# Substitutions in a minibinder against a Vibrio GGDEF domain

The target is a GGDEF domain-containing protein from Vibrio navarrensis.

Target sequence: MLMFDIDDFKKINDEFGHATGDVVIQRVARCVEHELPDNALYARIGGEEFAIVLCGVSYVEAESLSHQLCHVVSEITFIQMPNKVTISLGCAYYPYVRQKVDLNAADKLMYQAKRRGKHCATVAQIELQERNI

Starting minibinder: STDSMKLFSRSAIKVAKREGASKDELKELKSLLQEMIDIGDSKLTNKQKKKKYDKWLKRFKKFADRVGKIHNDAEFDLMFVFAKANVALHLSQ

A model of the two together, with the target as the first chain:
Amino acid sequence: MLMFDIDDFKKINDEFGHATGDVVIQRVARCVEHELPDNALYARIGGEEFAIVLCGVSYVEAESLSHQLCHVVSEITFIQMPNKVTISLGCAYYPYVRQKVDLNAADKLMYQAKRRGKHCATVAQIELQERNI
Amino acid sequence: STDSMKLFSRSAIKVAKREGASKDELKELKSLLQEMIDIGDSKLTNKQKKKKYDKWLKRFKKFADRVGKIHNDAEFDLMFVFAKANVALHLSQ
Repeated sequence: MLMFDIDDFKKINDEFGHATGDVVIQRVARCVEHELPDNALYARIGGEEFAIVLCGVSYVEAESLSHQLCHVVSEITFIQMPNKVTISLGCAYYPYVRQKVDLNAADKLMYQAKRRGKHCATVAQIELQERNI
Repeated sequence: STDSMKLFSRSAIKVAKREGASKDELKELKSLLQEMIDIGDSKLTNKQKKKKYDKWLKRFKKFADRVGKIHNDAEFDLMFVFAKANVALHLSQ
């Protein structure tokens, strides 16, 4: 499970207007879509937030894709503004069959990427938790 | 705009095909996804759209549950979660 957010998107809208912000969202969405394998479920889930589900990959493959997505987005050029656009990405890797999957772990890892300075991915393996009864 | 719904729809069709959905299941999915987009592109108010989407979400959930069970594939459950998020996003605009 991957989750990413466009860095400083409010600043882009405030400085360049909502029409430019809409172009940024569209260009980021298409850029990421081009990098994804055909078995990736991909959607915009919020104003500037996106989620990806990718099955049948190793931890190393998921980590490599996470860093590649951050890189390719940073290379997009915009006529409307001189600024580079970046994303902060969280990747929660679930190694176990029938492991419960949700957005919360990926969201937390994305938040950590923002705290680390943005324009990066935070990738972690999610372990099964045994409950003490 | 329904651009986010079109993005989700493209990925959902690719995933369903890769996970072995039948031709009939793919036709049903494409019809459901096109209906979602058509509601969004309509001149209806958001209140009217919400009524249509509430019914549509029930139909999409039934599809996702049935096909997910047939293929023993939890990715169809996540497809419903993303569909619900896309509807909420559209109505918030």

All structures and binding effects here are computed, not measured, and would need experiments to confirm them.

## Trial 1: S4D and A74M

Q: Is predicted binding increased, decreased or unchanged by S4D with A74M?

A: Increased. On binder helix 1, Ser4 hydrogen-bonds to the target's Arg44, and the negatively charged Asp4 makes this a salt bridge. On helix 4, Ala74 has no lasting contact, whereas the longer Met74 reaches target Val101. Elsewhere, binder Lys14 gains a salt bridge to target Asp38 and binder Glu75 meets target Val53, while binder Asp3 loses its hydrogen bond to target Gln26. Either substitution could explain the gain. Both enter the template, the best design so far.

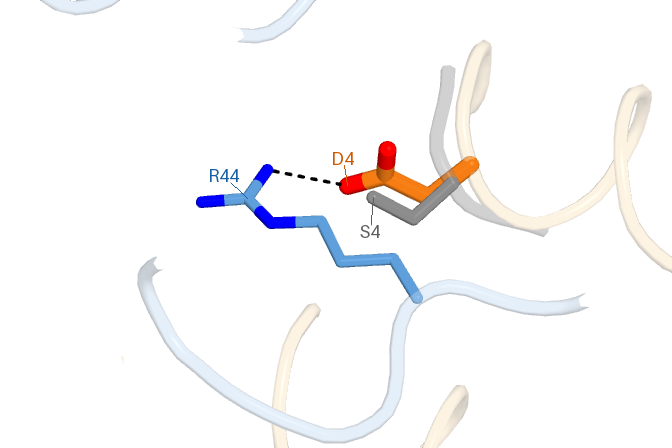
S4D beside target Arg44, with the old side chain gray, the new one orange and target residues blue. Only one of the repeated predictions is pictured each time, with dashes for its possible hydrogen bonds; the text counts only contacts that most of the models share.

## Trial 2: K14H and V15I

Q: What happens to binding if we go with K14H and V15I?

A: It is predicted to get weaker. His14, shorter than lysine and usually neutral, loses the salt bridge to target Asp38. Val15 lies against target Asn39, Ala40 and Leu41; Ile15 keeps Leu41 but trades the others for Cys55. Either change could be costly, and neither is kept.

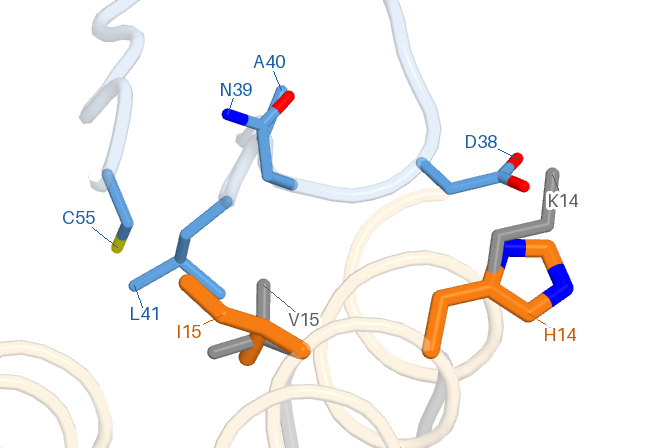
V15I and K14H with target Asp38, Asn39, Ala40, Leu41 and Cys55.

## Trial 3: S11L

Q: Could you say whether the binder attaches better after S11L?

A: No, it is predicted to attach far less well. Ser11 nestles against target Leu41 and Tyr42 and hydrogen-bonds to the Tyr42 backbone. With Leu11, the binder cannot be placed reliably. Leucine has no hydroxyl for that bond and is probably too bulky, so Ser11 stays.

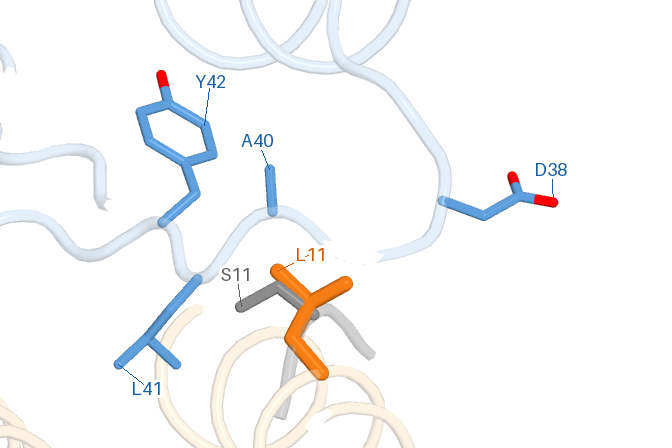
S11L near target Ala40, Leu41 and Tyr42.

## Trial 4: L7F and F8Y

Q: Would the variant with L7F and F8Y be preferred over the template for engaging the target?

A: No, the template is predicted to bind far better. Position 7 still touches target Glu33 and Tyr42, and position 8 target Leu41 and Ala43. However, binder Ser11 loses its packing against Leu41 and Tyr42, and binder Lys14 its salt bridge. The added bulk may nudge helix 1 out of place.

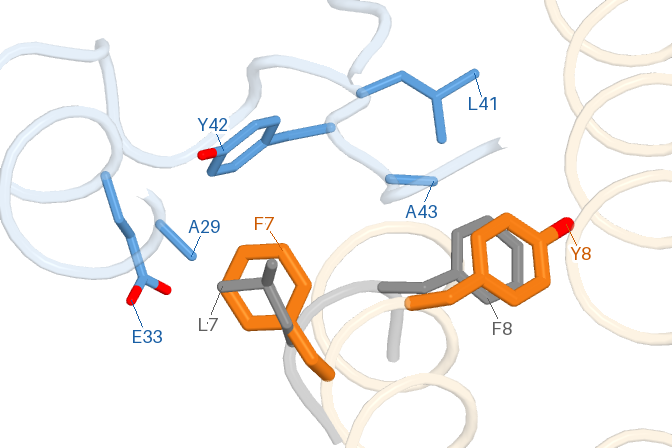
F8Y and L7F with target Glu33, Leu41, Tyr42 and Ala43.

## Trial 5: F82W

Q: Would the F82W variant be a stronger or a weaker candidate for binding?

A: Much weaker, the prediction suggests. Phe82, on helix 4, covers a hydrophobic patch on the target's strands, made of Leu41, Ala43, Ala51 and Val53. Trp82 yields no dependable bound structure, probably because its double ring does not fit there. Phe82 stays.

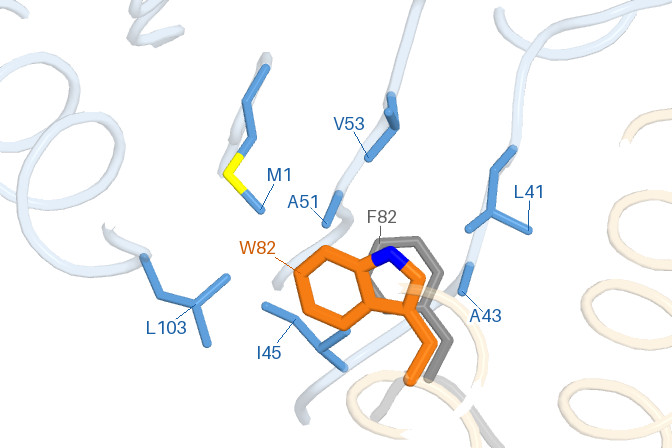
F82W among target Leu41, Ala43, Ala51 and Val53.

## Trial 6: M74Y

Q: Will M74Y let the binder engage the target more strongly?

A: No, about as strongly in the prediction. Tyr74 gives up methionine's contact with target Val101 and finds no lasting partner, while binder Asn72 gains a hydrogen bond to target Arg98. The loss and gain along this loop may cancel. The template keeps Met74.

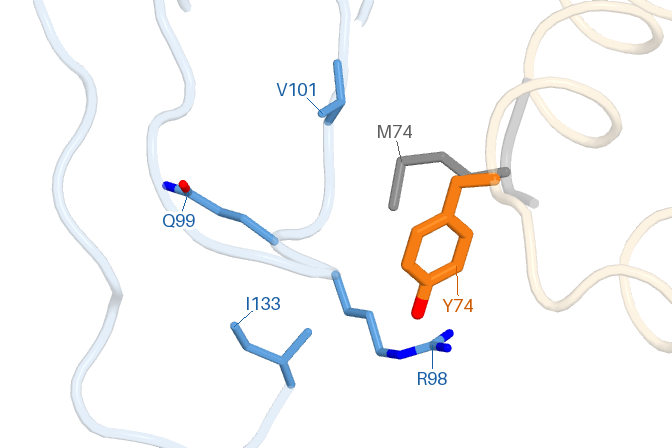
M74Y near target Arg98, Gln99 and Val101.

## Trial 7: F8D and A85W

Q: How would you classify the effect of F8D with A85W on binding: increased, decreased or unchanged?

A: Sharply decreased, as computed. In the template, Phe8 rests on target Leu41 and Ala43, and Ala85 on target Ile45. The variant has no trustworthy placement. Replacing a ring with a charge against nonpolar side chains is a likely penalty, though the bulk of Trp85 may contribute. Both are dropped.

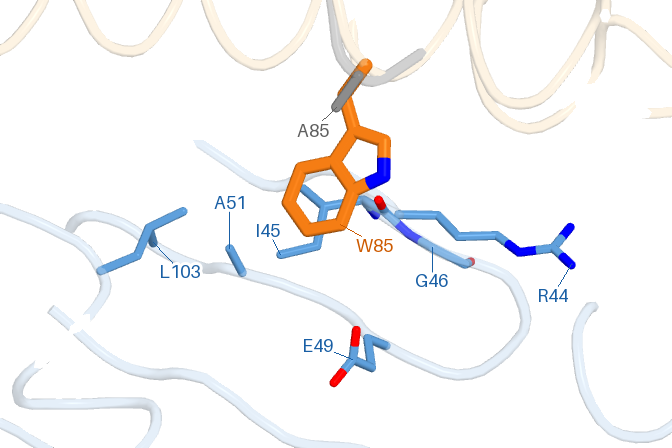
A85W, with the variant overlaid on the template's pose, near target Arg44, Ile45 and Leu103.

## Trial 8: K14A and L78I

Q: What happens to binding with K14A and L78I?

A: Nothing really; predicted binding is roughly unchanged. Ala14 loses the salt bridge to target Asp38. On helix 4, Ile78 keeps leucine's contacts with target Met1 and Val53 and adds Leu41. Either the bridge matters little or the new packing offsets its loss. The template stands.

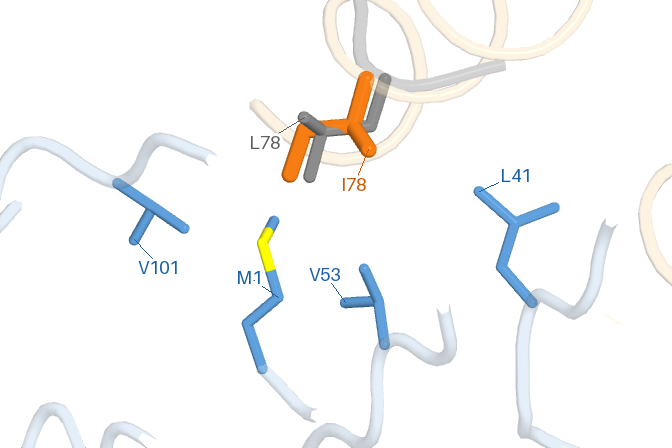
L78I with target Met1, Leu41, Val53 and Val101.

## Trial 9: R10H

Q: Could you tell whether R10H makes the binder attach better than before?

A: No, it is expected to attach less well. Arg10 reaches from helix 1 to form a salt bridge with Glu33 on a target helix. His10 manages only a hydrogen bond to it, which suggests that the charge pairing is valuable. Arg10 stays.

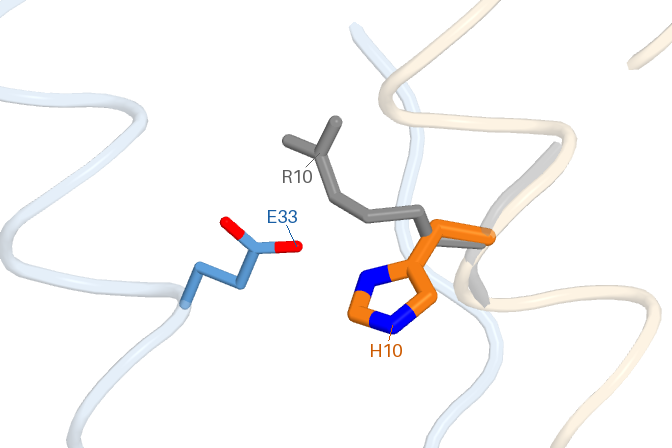
R10H opposite target Glu33.

## Trial 10: R10N and A85W

Q: Would R10N with A85W be preferred over the template?

A: No, the template binds better in the prediction. Short, neutral Asn10 hardly reaches target Glu33. Trp85 keeps the contact with target Ile45 and adds Met1 and Leu103, so a large ring can be accommodated here. Meanwhile, binder Leu78 loses target Met1, and binder Lys14 its bridge to target Asp38. The lost salt bridges may outweigh the added packing, but the pair cannot be separated.

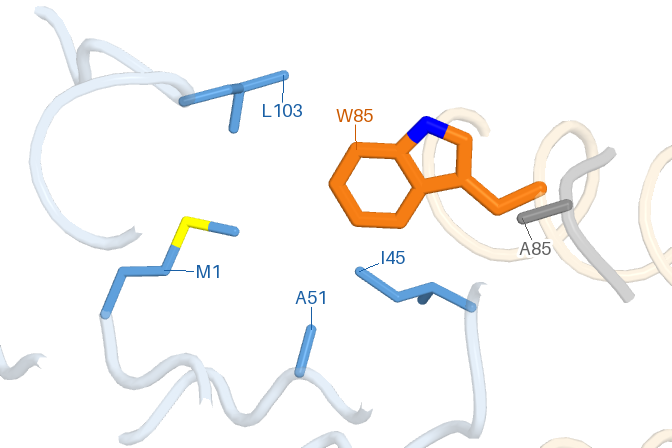
A85W among target Met1, Ile45, Ala51 and Leu103.

## Trial 11: S11M and N86D

Q: Would S11M with N86D make a stronger or a weaker candidate?

A: Far weaker, it seems from the prediction, with no convincing bound arrangement. Ser11 and Asn86 both hydrogen-bond to the target's backbone, at Tyr42 and Arg44 respectively. Methionine lacks serine's hydroxyl, and aspartate cannot donate a hydrogen bond as asparagine can, so both anchors may be lost. Neither substitution is kept.

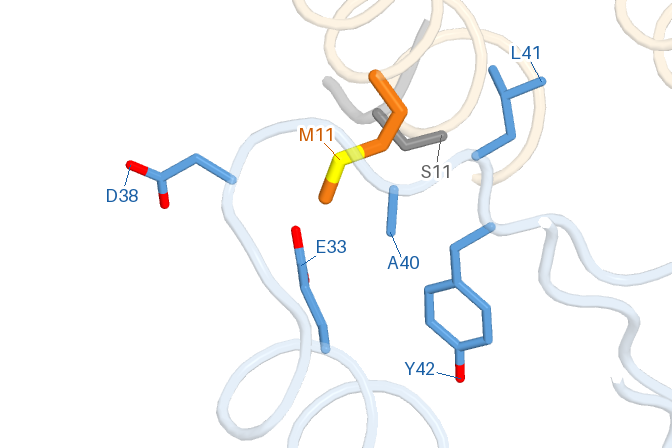
S11M near target Glu33, Leu41 and Tyr42.

## Trial 12: L7R and S11F

Q: Will L7R and S11F let the binder engage the target more strongly?

A: No, far less strongly, as modelled. Arg7 keeps leucine's contacts with target Glu33 and Tyr42 and adds a salt bridge to Glu33. Phe11 touches target Glu33, Leu36, Ala40 and Tyr42, but the backbone hydrogen bond is gone. The new contacts apparently cannot replace serine's close fit, although Arg7 may share the blame.

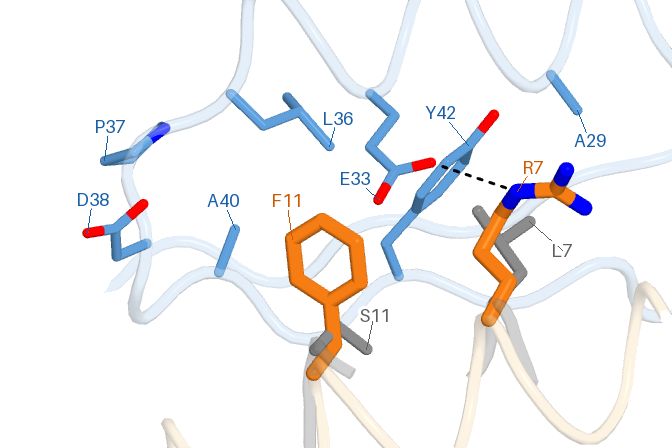
S11F and L7R with target Glu33, Leu36, Ala40 and Tyr42.

## Trial 13: F82Y

Q: Does F82Y leave binding increased, decreased or unchanged?

A: Greatly decreased, by prediction, and the binder's position becomes uncertain. Tyrosine adds only a hydroxyl to the ring that covers target Leu41, Ala43, Ala51 and Val53. In that nonpolar patch, the hydroxyl probably lacks room or a hydrogen-bonding partner. Phe82 stays.

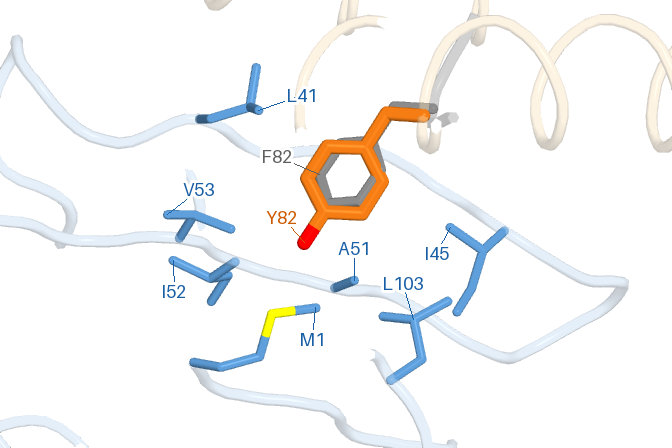
F82Y among target Leu41, Ile45, Ala51 and Val53.

## Trial 14: D4W and S11Y

Q: What happens to binding if we choose D4W and S11Y?

A: Predicted binding gets much weaker, and no reliable complex emerges. Trp4 cannot form aspartate's salt bridge with target Arg44. Tyr11 has a hydroxyl, but on a large ring, probably too far out to recreate serine's bond to the backbone of target Tyr42. Both are dropped.

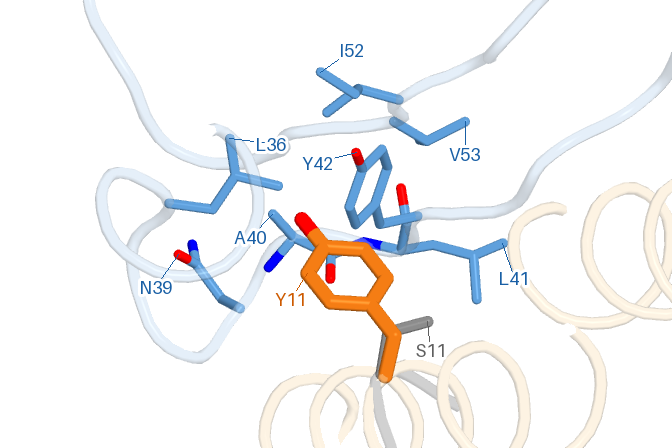
S11Y, with the variant overlaid on the template's pose, near target Ala40, Leu41 and Tyr42.

## Trial 15: E19Q

Q: Could you say whether the binder attaches better after E19Q?

A: Yes, it is predicted to attach better. Neither Glu19 nor Gln19, on helix 1, holds a contact with the target, although binder Phe82 now also touches target Tyr42. The contacts do not really explain the gain; removing a negative charge might help indirectly. Gln19 joins the template.

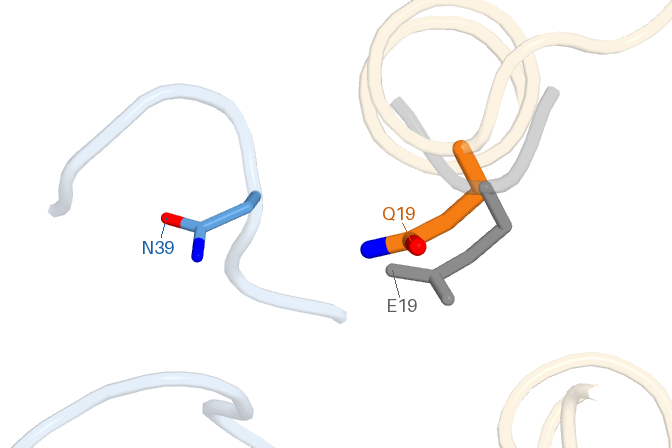
E19Q with target Asn39.

## Trial 16: K14Q and F82L

Q: Would the variant with K14Q and F82L be preferred over the new template?

A: No, the template is expected to bind better. Lys14 only grazes target Asp38 in this template, as does Gln14. Leu82 retains target Leu41 and Ala43 but loses Tyr42, Ala51 and Val53. Binder Phe8 also loses target Leu41, and binder Leu78 target Met1. Thinner packing is a possible cause, though the lost charge at position 14 could matter too.

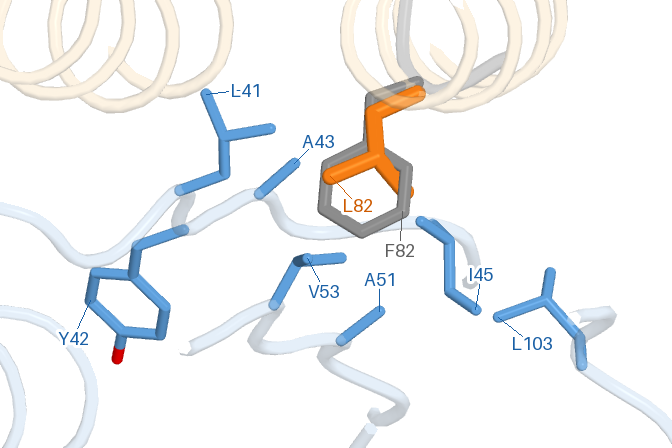
F82L with target Leu41, Tyr42, Ala43, Ala51 and Val53.

## Trial 17: F82L

Q: Would F82L alone make a stronger or a weaker candidate?

A: Neither; it seems equivalent in the prediction. Leu82 keeps only target Ala43, but binder Leu78 gains target Val101, and binder Arg10 no longer sits near the like charge of target Arg30. These shifts may compensate. Leucine alone therefore does not account for the previous decline, which points to K14Q or the combination. The template retains Phe82.

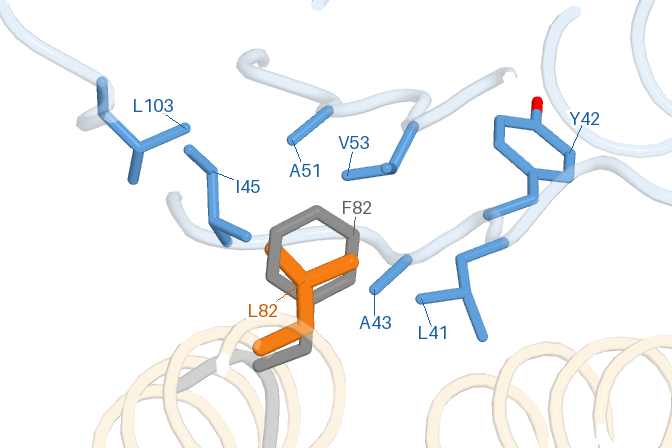
F82L alone, near target Leu41, Ala43, Ile45 and Val53.

## Trial 18: E75I and L78A

Q: Will E75I and L78A let the binder engage the target more strongly?

A: Yes, far more strongly, as computed. On helix 4, Glu75 touches only target Cys55, whereas nonpolar Ile75 also covers Leu41 and Val53. Ala78 keeps target Val53 and exchanges Met1 for Val101. Nearby, binder Met74 gains target Met1 and Val53, and binder Asp73 meets target Gln99. Isoleucine probably suits this hydrophobic surface better than a charge, while alanine may make room for Met74. Neither is tested alone, and both enter the template.

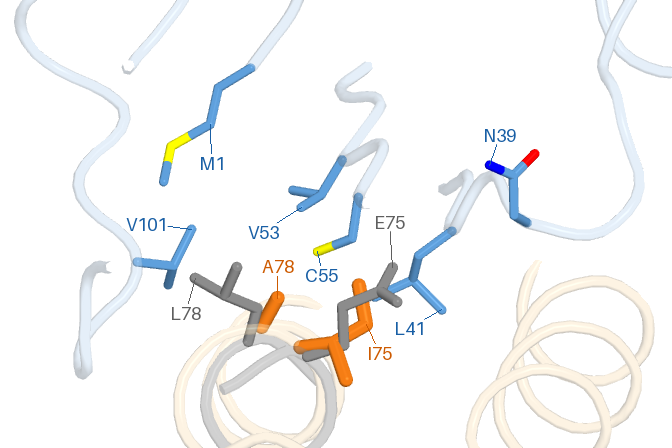
E75I and L78A with target Met1, Leu41, Val53, Cys55 and Val101.

## Trial 19: F8M and D73Q

Q: Is binding increased, decreased or unchanged by F8M with D73Q?

A: Essentially unchanged, by prediction. Met8 keeps target Ala43 but loses Leu41, and Gln73 touches target Gln99 as aspartate does. Binder Arg18 slips from target Asn39, and binder Ala78 from target Val53, at little apparent cost. Methionine may be hydrophobic enough to stand in for the ring. Neither substitution is adopted.

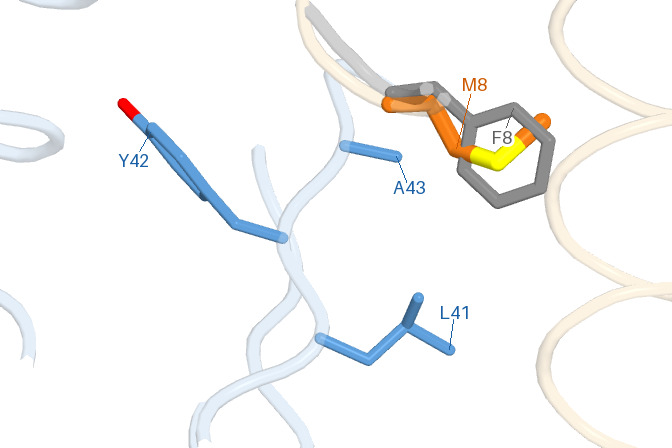
F8M beside target Leu41, Tyr42 and Ala43.

## The final design

The best design comes from trial 18 and carries S4D, E19Q, A74M, E75I and L78A. It is predicted to bind far better than the starting minibinder, with a confidently modelled interface.

Final sequence: STDDMKLFSRSAIKVAKRQGASKDELKELKSLLQEMIDIGDSKLTNKQKKKKYDKWLKRFKKFADRVGKIHNDMIFDAMFVFAKANVALHLSQ

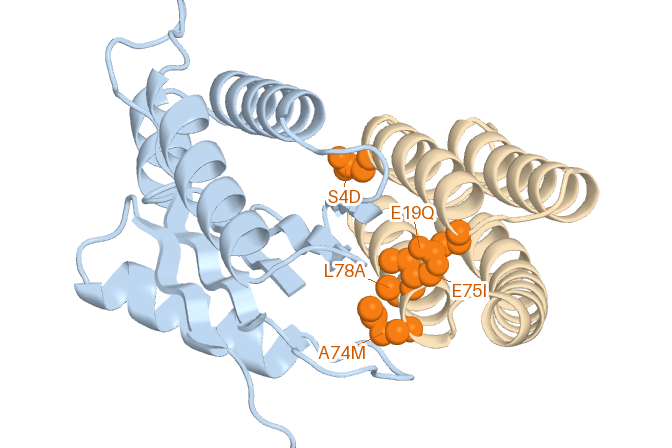
The final complex, with the target pale blue, the binder pale orange and side chains that differ from the start as orange spheres.

## What this target wants from a binder

On helix 4, the predictions favor hydrophobic side chains sized to the target's strands around Leu41 and Val53 and its loop at Val101. Binder Met74, Ile75 and a small Ala78 work well together there. Position 82 suits phenylalanine and tolerates leucine, while binder Asn86 supplies a hydrogen bond to the target's backbone.

On helix 1, they favor a small Ser11 bonded to the backbone of target Tyr42, flanked by the binder's nonpolar Leu7, Phe8 and Val15. Complementary charges complete the fit, with binder Arg10 facing target Glu33 and binder Asp4 facing target Arg44.

The predictions argue against tryptophan or tyrosine at binder position 82, and against giving up the charge at 10. Every variant with a larger residue at 11 fares far worse, so extra contacts there appear to be a poor trade for a close backbone hydrogen bond.